Nanobody design against a Rhizobium DUF982 protein

The binder covers a mostly helical face of a DUF982 domain-containing protein from an unclassified Rhizobium. Leucines and methionine lie there among charged side chains, with loops at the edges. All structures and binding effects described here are computational predictions, not measurements.

Target sequence: MDKNYWPDPVALKLPELGIRTVENTYDAAAYLMEEWPVDHGEAYDRALRMCLLSIRGKKQPATARRAFIDAANEAHIHIKLAA

Starting nanobody sequence: QVQLAETGGGLVQPGGARTLSCAASESISSLDAVGWYRQAPGKPRELVAEIFSDGVKLYGDSLKGRFTISRDNAANTVNLQMNNLAPEDTALYYCNAFLSEGDDEYDYWGQGTQVTVSS

Here is the predicted structure of the unmutated complex.
């Protein structure tokens, strides 16, 4: 299994990009770094740290995914989780 | 236990530059990330910059490219070069080190060094 793959994708509604489905930690890190619509809080900082550590194998993809969801909630981004 | 010691703070004029240094009691190459946070009076602490063991760097979103983080393995320090300082950069600057061992996460903090940009 790809160490960066998320079996349960996260769908986001981003203000300028519309609905995007995040299926791996690389894409999550890219959205955090390049497309985040608000100022960064503590959940954002943790999410980016967990994504980068997960890419290096120091954290599981599930840890990065959970942190990403928490960052989206902090930013008040509408999300929908896979069933 | 990792102990962190910040140096380089002080009073600086607007437009000035300053380098902060963080010395660690353990090899910085054994830590997953080392970085700088700051806290101005009455404001929440915010990330300034962080460098990971593989050399990837993260910066806070309000720095406008004025700050540079670097690692000096020979000196066992992580340094923050701050340029074009303004009064809004006045804060207590803290060194932070992060280490993850499986599910255990460790954050270590220095006591902080004050940077004051005169108006």
């Amino acid at each position: 299994m790809d160490k960066n793959y998320w079996p349960d994708p996260v769908a986001l509604k981003l203000p300028e990009l519309g609905i995007r489905t995040v299926e791996n930690t690389y894409d999550a890190a890219a959205y955090l770094m390049e497309e985040w619509p608000v100022d960064h809080g503590e959940a954002y900082d943790r999410a980016l740290r967990m994504c980068l550590l997960s890419i290096r194998g120091k954290k599981q993809p599930a840890t990065a995914r959970r942190a990403f969801i928490d960052a989206a909630n902090e930013a008040h981004i509408h999300i929908k989780l896979a069933a | 236990q990792v102990q962190l010691a910040e140096t380089g703070g002080g009073l600086v004029q607007p437009g000035g530059a300053r380098t902060l240094s963080c010395a660690a009691s353990e090899s910085i190459s054994s830590l997953d990330a080392v970085g700088w946070y700051r806290q101005a009076p009455g404001k929440p602490r915010e990330l300034v910059a962080e460098i990971f063991s593989d050399g990837v760097k993260l910066y806070g979103d309000s720095l406008k490219g004025r700050f540079t983080i670097s690692r000096d393995n020979a000196a066992n320090t992580v340094n923050l070069q701050m340029n074009n300082l303004a009064p809004e950069d006045t804060a207590l600057y803290y060194c932070n080190a992060f280490l993850s061992e499986g599910d255990d996460e460790y954050d270590y903090w220095g006591q902080g060094t004050q940077v004051t940009v005169s108006s």

Residues are numbered sequentially along each chain, without an antibody numbering scheme, and every mutation is in the binder. At the start, binder Tyr37, Glu50, Asn96, Phe98 and Asp107 surround target Arg49. Binder Phe52 and Leu58 in CDR2 cover the target's leucines, while CDR1 and CDR3 reach its loop residues Lys58 and Lys59. This design is the first running best.

Variant 1. Carrying Gly102Arg and Asp107Trp, the binder is predicted to be greatly impaired in binding relative to the running best. In CDR3, Asp107 forms a salt bridge with target Arg49, and Gly102 grazes target Lys59. The mutations remove that bridge and put a positive charge near the lysine. Either could hurt, but the variant has no reliable modelled pose to examine.

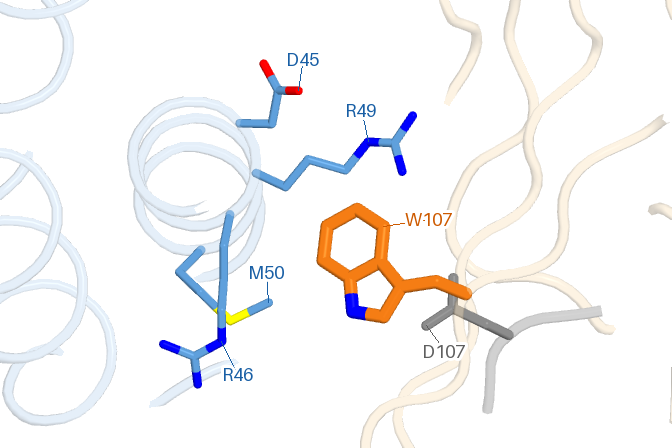
Asp107Trp beside target Asp45, Arg46, Arg49 and Met50, with the old side chain gray, the new one orange and target residues blue. Dashes in these pictures mark polar contacts in a single prediction; the text goes by what most predictions agree on, which may be fewer bonds.

Variant 2. With Asp54Ala and Gly102Ser, the predicted bond with the target is weaker than in the running best. Asp54 in CDR2 lies against target Arg56 and pairs with its charge, which alanine cannot do. That loss is a plausible cause, though serine may also constrain CDR3, and the new pose is uncertain.

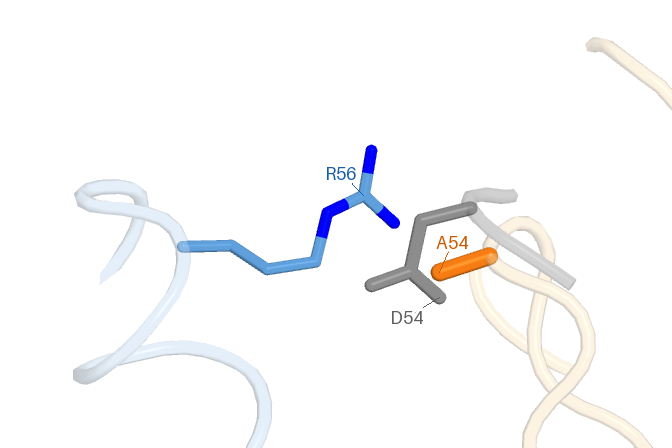
Asp54Ala beside target Arg56.

Variant 3. Phe98Met with Asp107Glu sharply weakens predicted binding. Phe98 in CDR3 rests on target Arg49, Met50 and Leu53. Methionine stays hydrophobic but lacks the flat ring, while glutamate keeps the charge of Asp107 on a longer arm. No dependable pose emerges, so it is only an inference that shape matters at one or both positions.

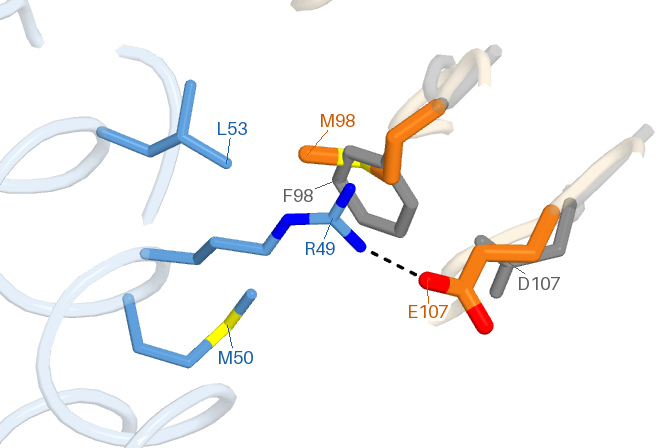
Phe98Met and Asp107Glu with target Arg49, Met50 and Leu53.

Variant 4. Phe52Tyr with Ser100Ile appears highly detrimental to predicted binding. Phe52 contacts target Arg49, Leu52 and Leu53, a largely nonpolar setting that may not suit an added hydroxyl. Isoleucine removes the hydroxyl of CDR3 Ser100, a residue hydrogen-bonded to target Lys59 and, through a backbone contact, to Lys58. The variant cannot be placed with confidence, and the cause stays open.

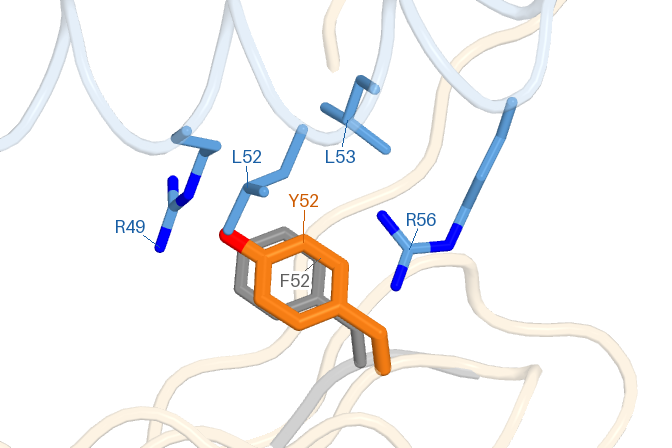
Phe52Tyr among target Arg49, Leu52, Leu53 and Arg56.

Variant 5. The binder bearing Asp32Thr and Asn96His is predicted to engage the target far less tightly than the running best does. Asp32 in CDR1 touches target Leu53 and forms a salt bridge with Lys58, while Asn96 in CDR3 hydrogen-bonds to target Arg49. Threonine gives up the charge, and histidine changes the hydrogen-bonding geometry. Without a trustworthy pose, neither can be singled out.

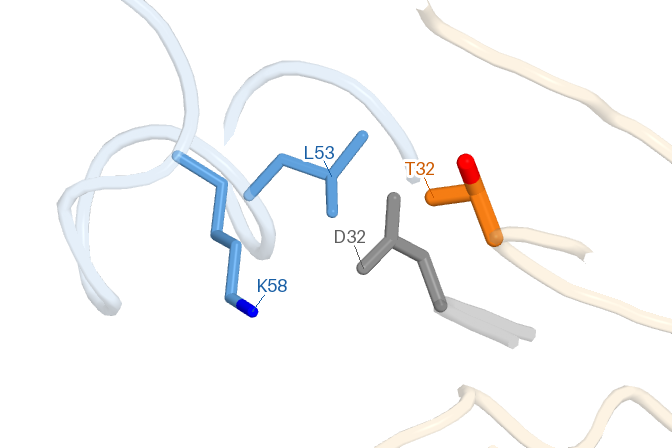
Asp32Thr beside target Leu53 and Lys58.

Variant 6. Carrying Phe98Glu and Gly102Glu, the binder falls far below the running best in predicted binding. Acids might seem suited to target Arg49 and Lys59, but Glu98 replaces a ring that also covers target Met50 and Leu53. Burying a charge there is probably costly, although no convincing pose is available to show it.

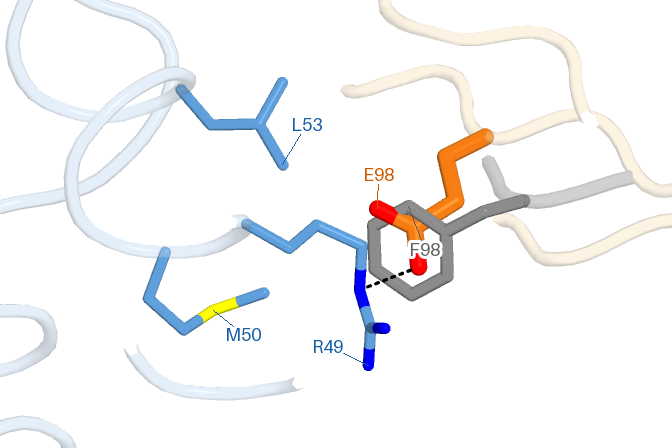
Phe98Glu with target Arg49, Met50 and Leu53.

Variant 7. With Val56Phe and Leu58Val, the predicted bond with the target is stronger than in the running best. Val56 only brushes target Leu52, whereas Phe56 settles against it and reaches Met33. The shorter Val58 keeps target Leu48 but lets go of Leu52. Together these CDR2 mutations seem to cover the hydrophobic patch better, and both enter the running best.

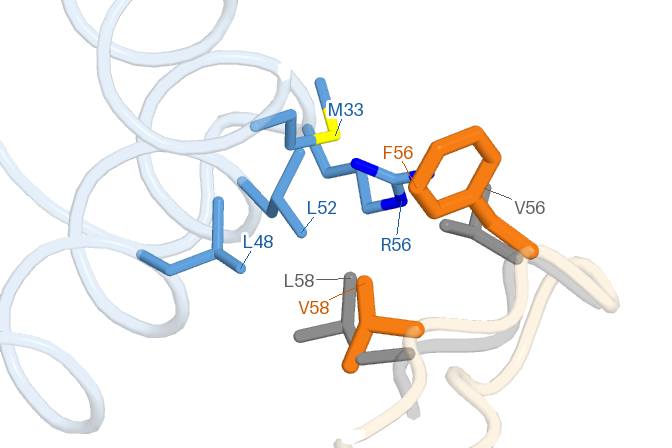
Leu58Val and Val56Phe with target Met33, Leu48, Leu52 and Arg56.

Variant 8. Val58Arg with Ser100Asp greatly weakens predicted binding. Arg58 hydrogen-bonds to the backbone of target Asp45, but leaves Leu48 and presses against the like-charged Arg49. Asp100 trades a hydrogen bond with target Lys59 for a salt bridge. Elsewhere, binder Asp32 loses its packing on target Leu53, as does binder Glu105 on target Lys59. The new polar contacts apparently fail to offset the repulsion and lost packing.

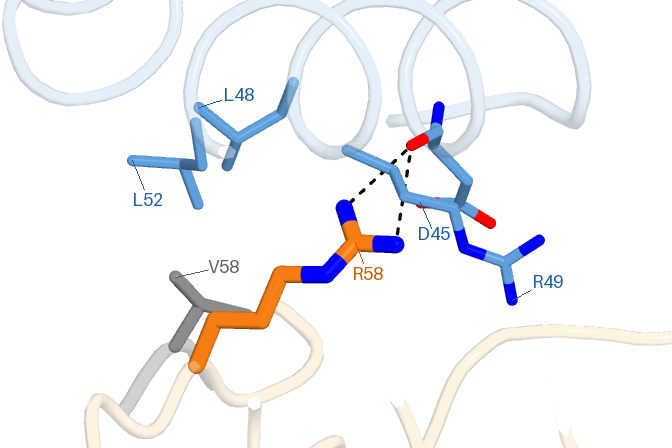
Val58Arg with target Asp45, Leu48, Arg49 and Leu52.

Variant 9. Phe52Ile with Asn96Trp appears beneficial to predicted binding. Ile52 keeps target Leu52 and gains Arg56, giving up Arg49 and Leu53. Trp96 lies against target Arg49 in place of a hydrogen bond, and binder Asp107 loses its bridge to that arginine. An indole is a good partner for arginine and may repay those losses, though the two mutations are not separated. Both are carried forward.

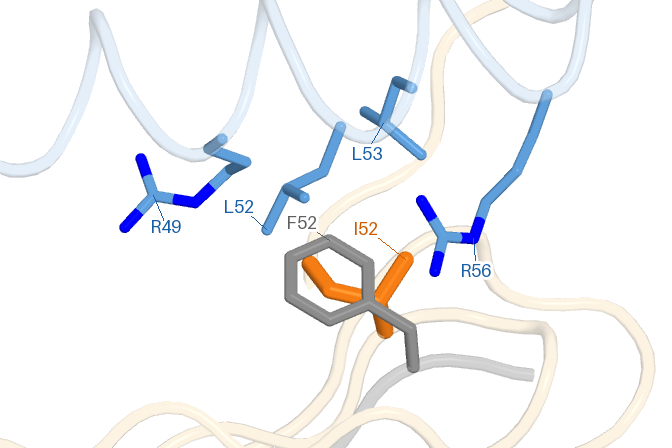
Phe52Ile among target Arg49, Leu52, Leu53 and Arg56.

Variant 10. The binder bearing Asp32Ile and Gly102Trp is expected to engage the target much less tightly than the running best does. Isoleucine could suit target Leu53 but cannot keep the salt bridge to Lys58, and tryptophan adds great bulk near target Lys59. The pose is unreliable. As in variant 5, removing the acid at binder position 32 accompanies a large loss without proving its cause.

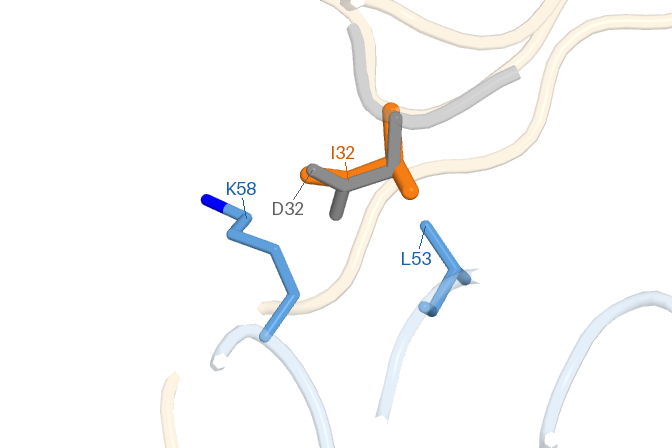
Asp32Ile beside target Leu53 and Lys58, with the variant laid onto the earlier design's pose.

Variant 11. Carrying Ser53Gly and Glu105Asp, the binder is impaired in predicted binding relative to the running best. Glu105 in CDR3 bridges both target Arg46 and Lys59 and lies along the lysine. The shorter aspartate keeps only the Lys59 bridge, suggesting that reach matters. In CDR2, Ser53 has no steady contact and Gly53 just skims target Arg56. Binder Ile52 gains target Arg49 and Leu53, but binder Asp54 and Phe98 lose packing on target Arg56 and Arg49, respectively.

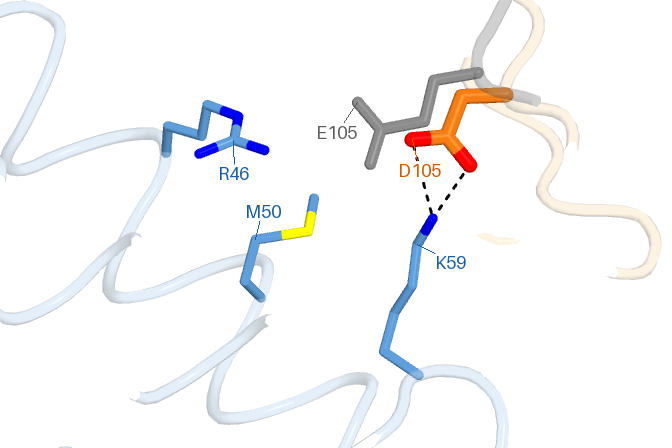
Glu105Asp with target Arg46, Met50 and Lys59.

Variant 12. With Gly102Ala and Glu105Leu, the predicted bond with the target is far weaker than in the running best. Leu105 touches target Arg46 but forms neither salt bridge, and Ala102 makes no lasting contact. Binder Asp32 leaves target Leu53 and Lys58 for Lys59, and binder Val58 loses target Leu48. New contacts from binder Tyr37 to target Asp45 and binder Glu50 to target Arg49 do not compensate. Losing the acid may unsettle the wider interface.

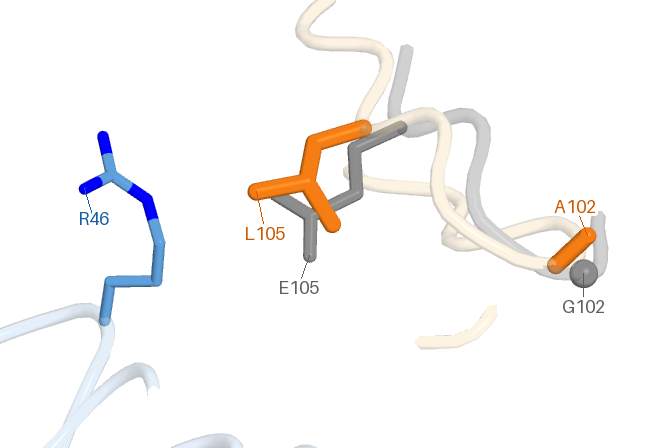
Glu105Leu and Gly102Ala with target Arg46, the old binder laid onto the new pose.

Variant 13. Phe56Tyr with Val58Asp severely weakens predicted binding. Phe56 covers target Met33 and Leu52, and Val58 covers Leu48. Adding a hydroxyl and a charge probably makes this patch harder to bury, though no credible pose supports that reading. Both charged residues tried at binder position 58 occur in much poorer variants.

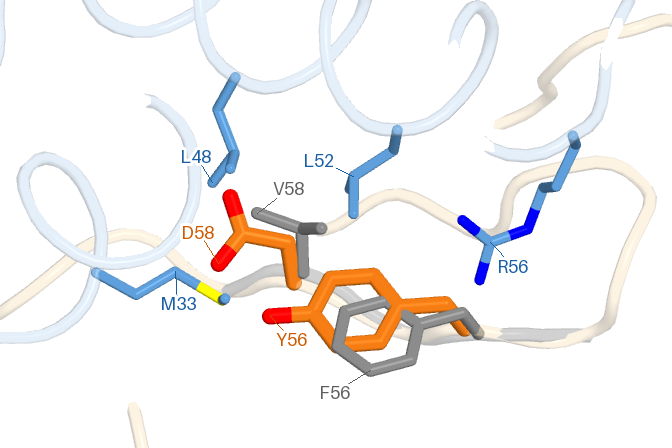
Phe56Tyr and Val58Asp with target Met33, Leu48, Leu52 and Arg56, the variant laid onto the earlier design's pose.

Variant 14. Ala33Val with Ser100Val appears favorable to predicted binding. Ala33 in CDR1 has no steady contact, whereas Val33 reaches target Arg49 and Leu53, and binder Asp32 comes off that leucine. Val100 gives up serine's hydrogen bond to target Lys59 but still lies against it. The added nonpolar contact may explain the gain. Since isoleucine at position 100 accompanies a large loss in variant 4, hydrophobicity there is no guarantee. Both valines join the running best.

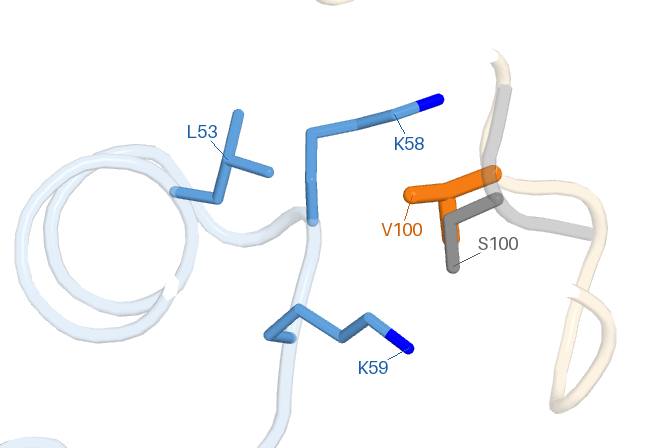
Ser100Val with target Leu53, Lys58 and Lys59.

Variant 15. The binder bearing Phe56Leu and Trp96Asn is predicted to engage the target less tightly than the running best does. Leu56 contacts target Leu52 as Phe56 does, but binder Val58 loses target Leu48. Asn96 restores the original hydrogen bond to target Arg49 at the expense of tryptophan's packing. Together with variant 9, this suggests that the arginine favors an aromatic neighbor here, although the smaller residue at binder position 56 may contribute.

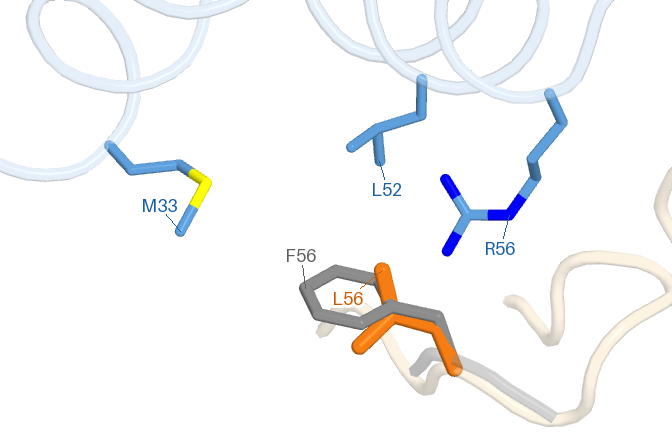
Phe56Leu with target Met33, Leu52 and Arg56.

Variant 16. Carrying Phe98Ile and Val100Tyr, the binder is heavily impaired in predicted binding relative to the running best. Ile98 hardly reaches target Arg49 and leaves Met50 and Leu53. Tyr100 takes over those two, keeps target Lys59 and adds a backbone hydrogen bond with Lys58. However, binder Val33 loses target Leu53, and binder Glu105 loses both contacts with target Lys59. A ring at position 100 seems a poor substitute for one at 98, perhaps because it crowds its neighbors.

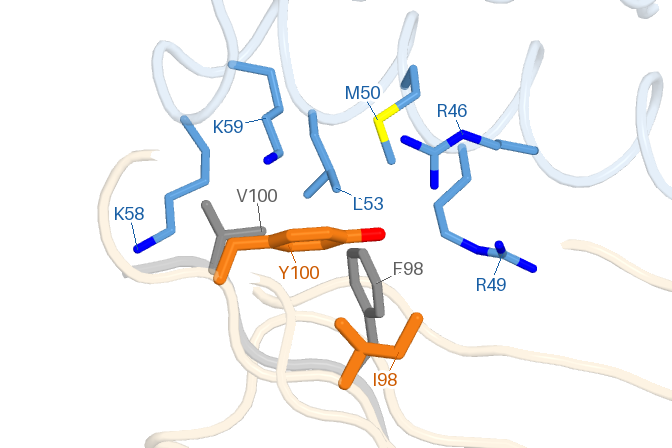
Val100Tyr and Phe98Ile with target Arg46, Arg49, Met50, Leu53, Lys58 and Lys59.

Variant 17. With Asp54Met and Glu105Asp, the predicted bond with the target is much weaker than in the running best. Met54 still touches target Arg56 but has no charge to pair with it, and Asp105 again keeps only the bridge to target Lys59. Binder Val100 gains a backbone hydrogen bond with target Lys58, while binder Ile52 and Phe98 come off target Arg56 and Arg49, respectively. The two lost salt bridges are a likely cause.

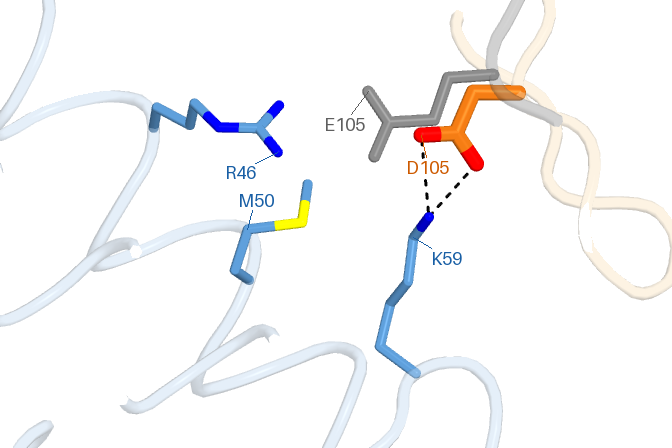
Glu105Asp with target Arg46, Met50 and Lys59.

The best design overall is variant 14, which carries Ala33Val, Phe52Ile, Val56Phe, Leu58Val, Asn96Trp and Ser100Val. Its modelled interface is confident, and its predicted binding is far better than that of the start.

Final nanobody sequence: QVQLAETGGGLVQPGGARTLSCAASESISSLDVVGWYRQAPGKPRELVAEIISDGFKVYGDSLKGRFTISRDNAANTVNLQMNNLAPEDTALYYCWAFLVEGDDEYDYWGQGTQVTVSS

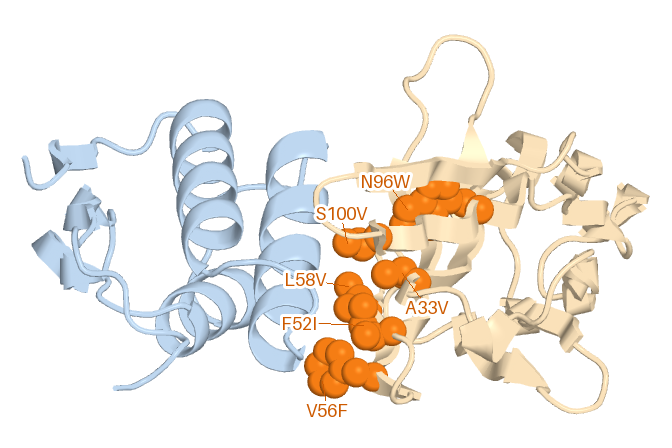
The whole final complex, with the target pale blue, the binder pale orange and the side chains that differ from the start as orange spheres.

The predictions favor a nonpolar center bordered by acids, though every mutation is tested in a pair, so single-position preferences remain inferences. Target Arg49 is the hub, covered by binder Trp96, Phe98 and Val33 and held by the polar groups of binder Tyr37 and Glu50, which are never varied. Phe98 also covers target Met50 and Leu53, and every variant replacing it fares far worse. Target Leu48 and Leu52 are best served by hydrophobic side chains: binder Val58, Ile52 and Phe56. A small valine at binder position 100 fits against target Lys59.

At the rim, the predictions favor keeping binder Asp32 for target Lys58, binder Asp54 for target Arg56, and the full length of binder Glu105 for target Arg46 and Lys59. They argue against charges on the hydrophobic patch, a positive side chain beside target Arg49, and shortening or neutralizing those rim acids. Binder Gly102 is also safest left alone, since no variant replacing it improves predicted binding.